Interviewer: The target is a DnaA N-terminal domain-containing protein from Actinomycetota, possibly just one domain of it: MELQEIRNRWNEVLDAVLEVDRVSWLSFFDARLAEFDGTVLTLDFSDARKLSSSHEFSQVRINQHQILTQAIYKVFNIEVRIAEQ

The starting binder is this nanobody: QVQLVESGGGSVQPGGSLRLSCVVSGYTISDAFVGWFRQVPGKGLEWVSGIRVSTTKTYYADSVKGRFTISQDNAKNTVYLQMNSLKPEDTAMYYCAAPIDDPRIGELRAYWGKGTQVTVSS

In silico complex, binder last:
Amino acid sequence: MELQEIRNRWNEVLDAVLEVDRVSWLSFFDARLAEFDGTVLTLDFSDARKLSSSHEFSQVRINQHQILTQAIYKVFNIEVRIAEQ
Amino acid sequence: QVQLVESGGGSVQPGGSLRLSCVVSGYTISDAFVGWFRQVPGKGLEWVSGIRVSTTKTYYADSVKGRFTISQDNAKNTVYLQMNSLKPEDTAMYYCAAPIDDPRIGELRAYWGKGTQVTVSS
């Protein structure tokens, strides 16, 4: 599984997150997919288009990572871990 | 380049109505998810409503369900938020945003408008 294959269907992952938890969707919809090594998917939150106060949600991580990895599993049938940079 | 522009905000008395528009340029929205968000100064961002344009599936926060209606006009590349039965607590800056797959960079990015003010007061 290559990073670009994940990018191509990331909207499906975000839709799956939205069906479970709107706060988690809000935390991830503006992340950039930076790297994937086959096990760890690295997200980048440095996009300048973010509203300054809207990214306080990034502080609630453990439950949100679990929701995201479950959404990725639903779409791609792969197990990944989430890293942030 | 992709750009989102909100319009239709203004001042209205409680019980009134406003219709917000989110015009998208630089991208055809036919398969986008477009969301409406709002923020009161000093508070966090609140998600209000969203639409998956390709399926027309709509989503609403509980606080606005039954009062607000999201819709689309694909010919105008525009998403609307019809806001009825407005309350003082609906006063906020309203933003539209969409995660858009920008082919120039090969990855999905969120694009945000600059906002339109809605004020509900007597």

Where do they meet?

Designer: Numbering sequentially along each chain, without an antibody scheme, the site spans helical target residues from Gln4 to Leu26, plus loops around Phe29 and Asp47. It mixes hydrophobic side chains, such as Trp10, Leu14 and Trp25, with charged ones, such as Arg7, Asp15 and Arg32. The nanobody uses all three CDR loops and some framework. Every structure and outcome here comes from a prediction model, and real binding may differ.

Interviewer: If we introduce p.Leu108Val in the binder's CDR3, should we expect an improvement?

Designer: Yes, a large one is expected. Leucine rests against target Trp10, while valine touches both Trp10 and Asn11. The binder's framework also settles differently, with Leu45 gaining a backbone hydrogen bond to target Lys50, so the benefit may not be purely local. This mutant becomes the parent sequence, the one we build on.

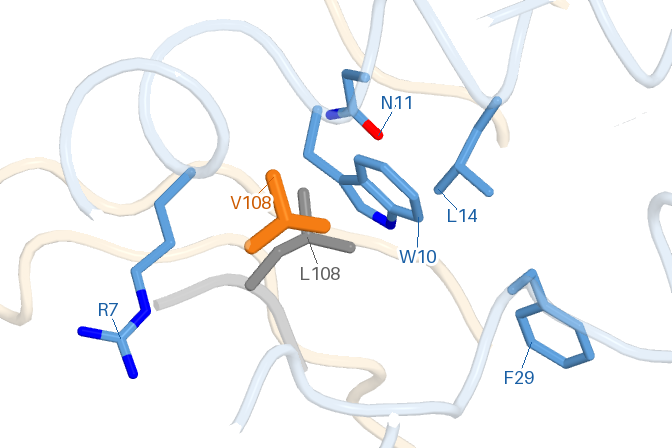
The p.Leu108Val swap, with the old side chain gray, the new one orange, and target residues including Trp10 and Asn11 blue. Here and below, any dashes link polar atoms that lie close in one sampled model; the text goes by what most predictions agree on, which may be fewer bonds.

Interviewer: Would p.Glu107Tyr, next door, bind any differently from the parent sequence?

Designer: Yes, it is predicted to bind far more weakly. Glutamate forms a salt bridge with target Arg7. Tyrosine lies against Arg7 and Arg32 and hydrogen-bonds to target Asp47, but that apparently cannot replace a negative charge between two arginines. Binder Leu45 also loses backbone hydrogen bonds.

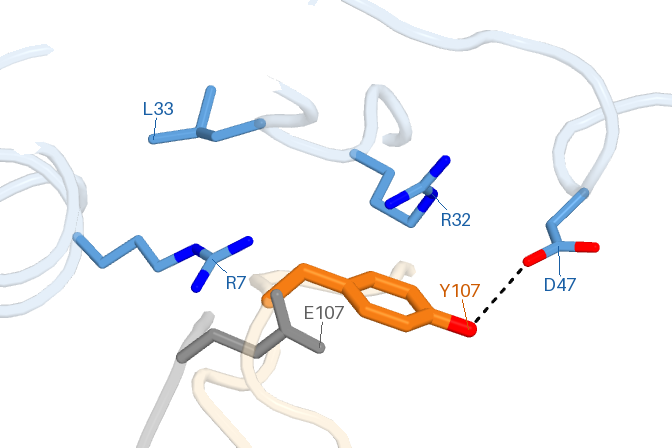
The p.Glu107Tyr swap beside target Arg7, Arg32 and Asp47.

Interviewer: Is p.Arg109Tyr, also in CDR3, expected to enhance or reduce affinity?

Designer: It is expected to reduce it sharply. The binder's arginine leans on target Arg32 despite their like charges. With tyrosine, the model finds no reliable binding arrangement, so removing an apparent repulsion does not help here.

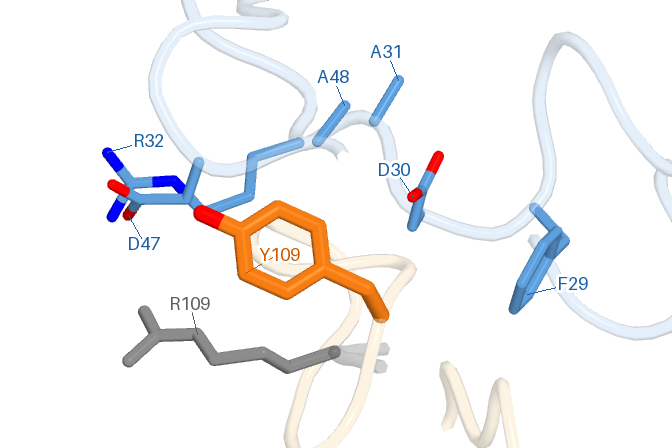
The p.Arg109Tyr mutant laid onto the parent's pose, near target Asp30, Arg32 and Asp47.

Interviewer: Where does p.Arg109Trp land relative to the parent sequence?

Designer: Far below it in the predictions, again without a dependable pose. A bulky ring seems a poor substitute for flexible arginine beside target Arg32.

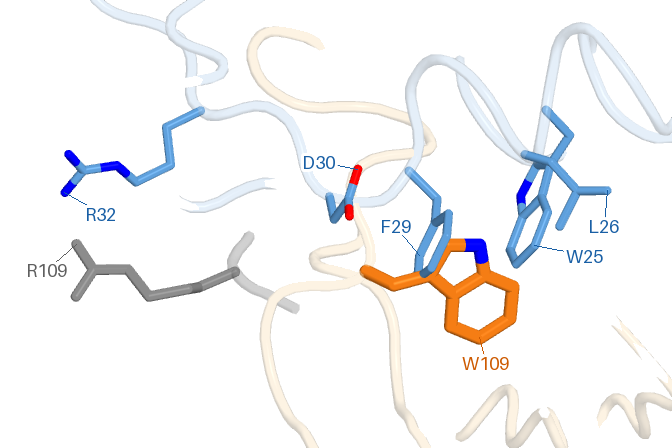
The p.Arg109Trp mutant laid onto the parent's pose, near target Phe29, Asp30 and Arg32.

Interviewer: If we put p.Pro99Trp into CDR3, should the binder improve?

Designer: No, expect a steep decline. Proline nestles against target Leu14, Trp25 and Phe29, and its backbone hydrogen-bonds to Asn11. The mutant cannot be placed with confidence. Tryptophan may be too large, or the loop may need proline's rigidity.

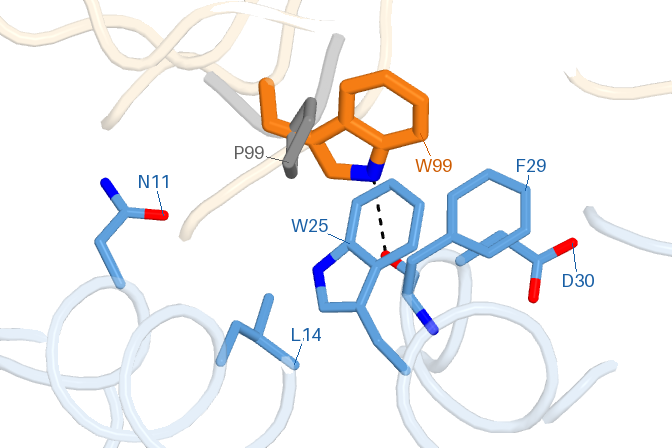
The p.Pro99Trp swap beside target Leu14, Trp25 and Phe29.

Interviewer: Would p.Phe33Arg in CDR1 change the binding?

Designer: Yes, modelled binding is much weaker. Phenylalanine covers target Leu18 and Trp25, whereas arginine turns to Asn11 and forms a salt bridge with Asp15. That probably fails to repay the lost hydrophobic packing, and some binder framework contacts disappear too.

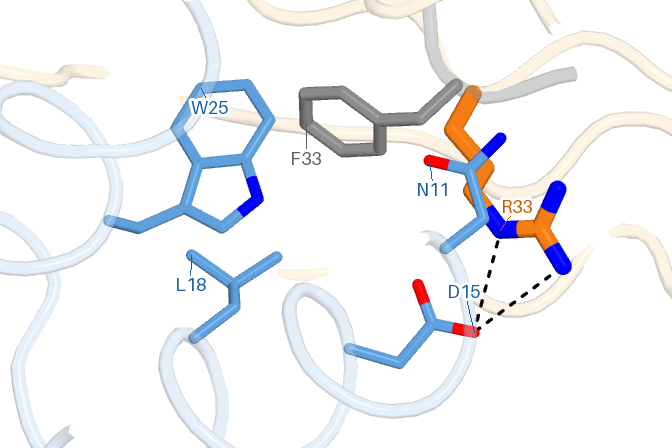
The p.Phe33Arg swap among target Asn11, Asp15, Leu18 and Trp25.

Interviewer: Is p.Tyr59Asn in CDR2, together with p.Pro99Tyr, affinity-enhancing or affinity-reducing?

Designer: Expected to be strongly reducing. Binder Tyr59 touches target Leu18 and hydrogen-bonds to Glu19. Replacing both it and the proline leaves no trustworthy pose, and the two effects cannot be separated.

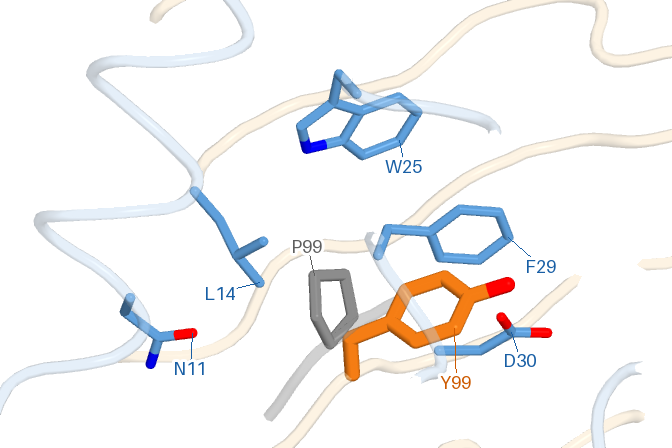
The p.Pro99Tyr swap beside target Leu14, Trp25 and Phe29.

Interviewer: Where does p.Ala110His in CDR3 land?

Designer: Far below the parent sequence, as computed. Alanine sits against target Phe29 and Asp30. Histidine's ring may not fit there, though the mutant's placement is too uncertain to tell.

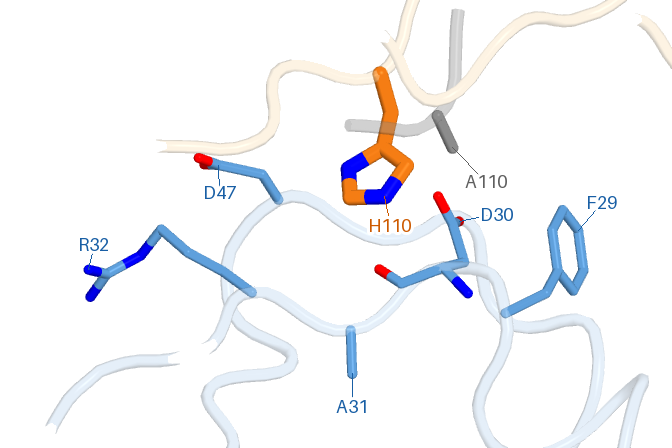
The p.Ala110His swap beside target Phe29 and Asp30.

Interviewer: If we combine p.Pro99Val and p.Val108His, should we expect a gain?

Designer: No, expect a decline. Histidine keeps the contacts with target Trp10 and Asn11 and adds a hydrogen bond to Asn11. However, binder Val99 retains only target Phe29 of proline's partners, a loss that may outweigh the new bond.

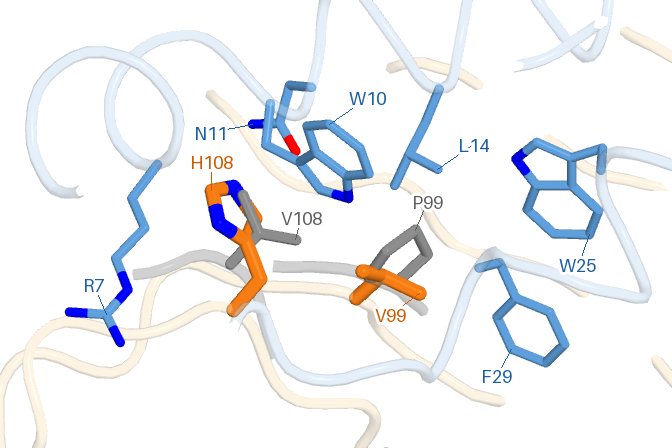
The p.Pro99Val and p.Val108His swaps near target Trp10, Asn11 and Phe29.

Interviewer: Would p.Arg52Trp in CDR2 bind any differently?

Designer: Yes, far more weakly, the model predicts. Arginine pairs with target Asp15, a salt bridge that neutral tryptophan cannot make, and no convincing complex emerges.

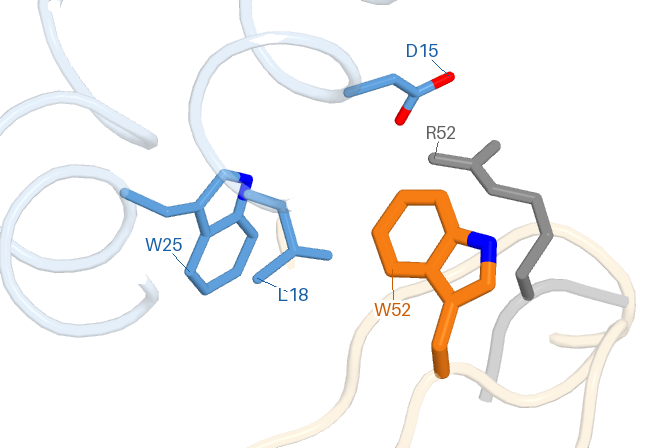
The p.Arg52Trp swap beside target Asp15, Leu18 and Trp25.

Interviewer: Is p.Val108Glu expected to raise or lower affinity?

Designer: It is expected to lower it greatly. Valine lies against target Trp10 and Asn11, where burying a charge is probably costly. There is no reliable pose to confirm that.

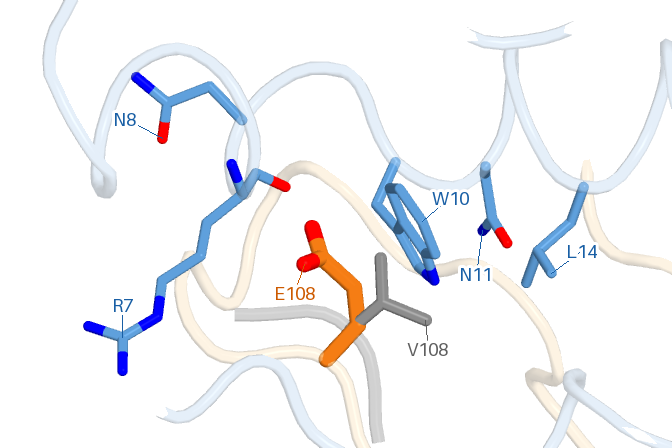
The p.Val108Glu mutant laid onto the parent's pose, near target Trp10, Asn11 and Leu14.

Interviewer: Where does p.Arg109Ser fall against the parent sequence?

Designer: Below it, by prediction, though less drastically than the aromatic swaps there. Serine makes no lasting target contact, which suggests that arginine's reach to target Arg32 is useful.

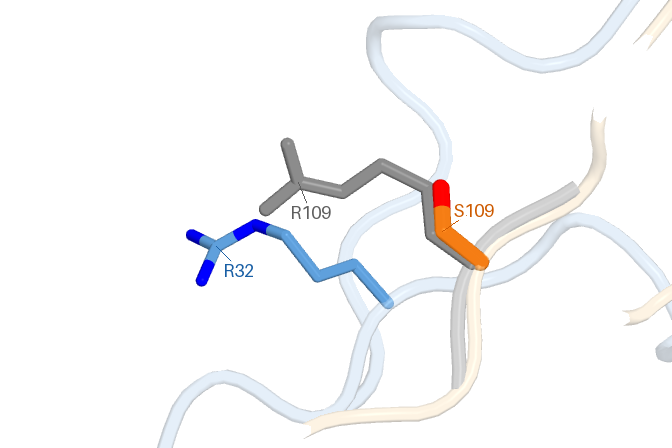
The p.Arg109Ser swap beside target Arg32.

Interviewer: If we introduce p.Pro99Leu with p.Val108Ile, should the binder improve?

Designer: No, expect a large decline. Isoleucine keeps valine's partners, but leucine loses proline's contacts with target Asn11 and Leu14, and the binder shifts on the target. Every mutant lacking Pro99 so far fares worse, although this pair isolates neither swap.

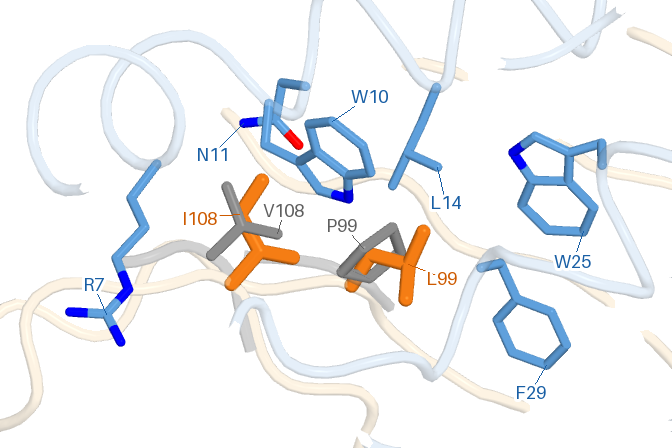
The p.Pro99Leu and p.Val108Ile swaps near target Trp10, Asn11, Trp25 and Phe29.

Interviewer: Would p.Val108Phe bind differently from the parent sequence?

Designer: Yes, it is predicted to bind more strongly. Phenylalanine keeps target Trp10 and Asn11, reaches Arg7, Leu14 and Leu33, and makes a backbone-to-backbone hydrogen bond with Leu33. The ring seems to fill a largely hydrophobic pocket, so valine's advantage over leucine is unlikely to reflect smallness alone. Binder Asp101 gains a salt bridge to target Arg7, while binder Pro99 gives up target Asn11 and Trp25. This becomes the parent sequence.

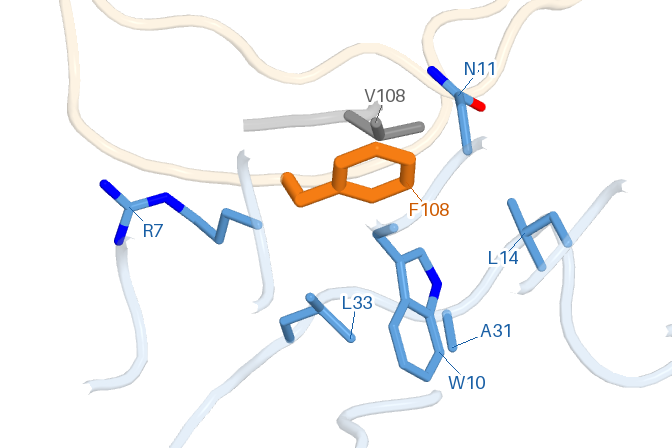
The p.Val108Phe swap among target Arg7, Trp10, Asn11, Leu14 and Leu33.

Interviewer: Is the CDR3 pair p.Gly106Arg and p.Ala110Asn affinity-enhancing or affinity-reducing?

Designer: Expected to be enhancing. Asparagine preserves alanine's contacts with target Phe29 and Asp30 and adds a hydrogen bond to Asp30. Arginine keeps glycine's backbone bond to target Arg7. Binder Pro99 regains its bond to target Asn11, and binder Asp101 trades its salt bridge for a hydrogen bond to target Gln4. Neither swap can take sole credit, and both join the parent sequence.

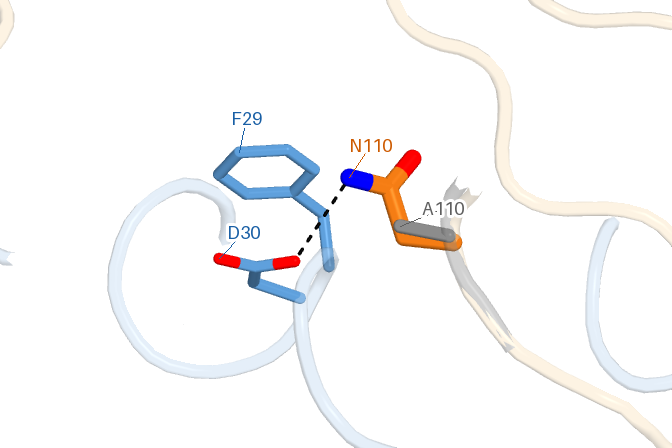
The p.Ala110Asn swap beside target Phe29 and Asp30.

Interviewer: Where does p.Glu107Gly land relative to that parent?

Designer: Below it in the predictions. Glutamate now forms its salt bridge with target Arg32, while glycine only grazes target Arg7. As with tyrosine, losing the charge is a plausible cause.

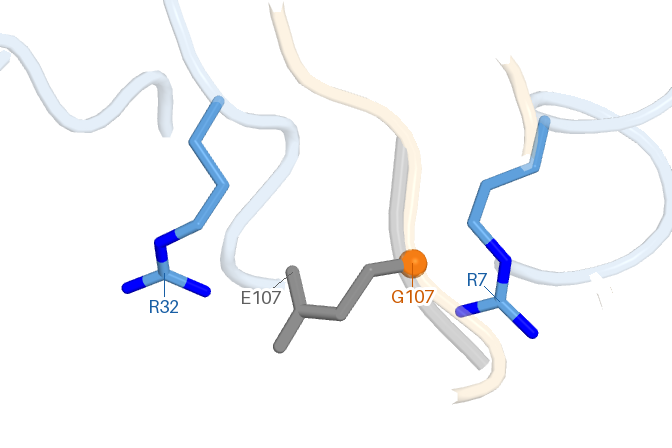
The p.Glu107Gly swap beside target Arg7 and Arg32.

Interviewer: If we introduce p.Arg52Leu with p.Asn110Asp, should we expect an improvement?

Designer: No, expect a severe decline, with no dependable pose. Leucine cannot keep the salt bridge to target Asp15, and aspartate replaces a hydrogen-bond donor with a negative charge beside target Asp30. Either or both could be responsible.

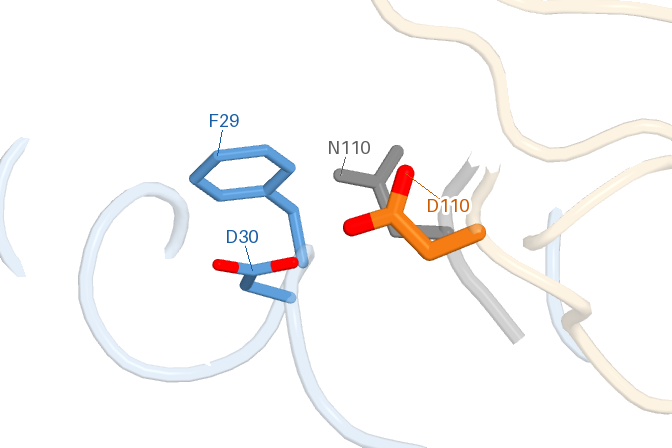
The p.Asn110Asp swap, with the mutant laid onto the parent's pose, beside target Phe29 and Asp30.

Interviewer: Which design comes out best overall?

Designer: The one carrying p.Gly106Arg, p.Leu108Phe and p.Ala110Asn, predicted to be far better than the start, with a confidently modelled interface: QVQLVESGGGSVQPGGSLRLSCVVSGYTISDAFVGWFRQVPGKGLEWVSGIRVSTTKTYYADSVKGRFTISQDNAKNTVYLQMNSLKPEDTAMYYCAAPIDDPRIREFRNYWGKGTQVTVSS

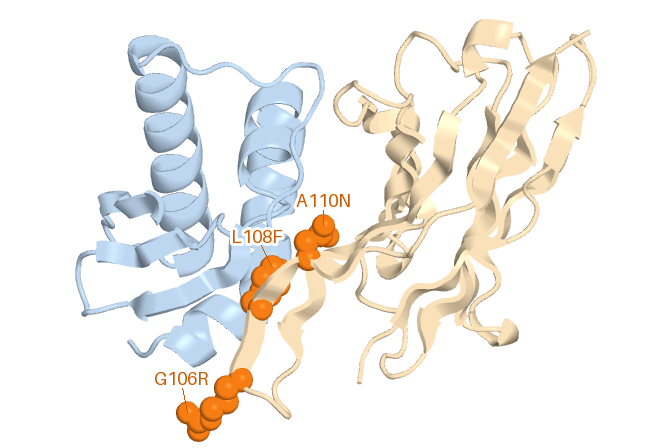
The whole final complex, with the target pale blue, the binder pale orange, and side chains that differ from the start as orange spheres.

Interviewer: So what does this target want from a binder?

Designer: The predictions favor a hydrophobic center, with binder Phe108 against target Trp10, Leu14 and Leu33, binder Pro99 on target Leu14 and Phe29, and binder Phe33 over target Leu18 and Trp25. Framework residues Phe37, Leu45, Trp47 and Trp112 extend the contact, though no swap tests them.

Around that center, they favor matched polar partners: positive binder Arg52 for target Asp15, negative binder Glu107 for target Arg32, and long binder Arg109, which ends up paired with target Asp47. Neutral binder Asn110 suits target Asp30, at least with binder Arg106 present.

They argue against replacing the binder's Pro99 or Phe33, removing its charges at 52, 107 or 109, putting rings at 109 or 110, and placing an acid at 108 or, less certainly, at 110.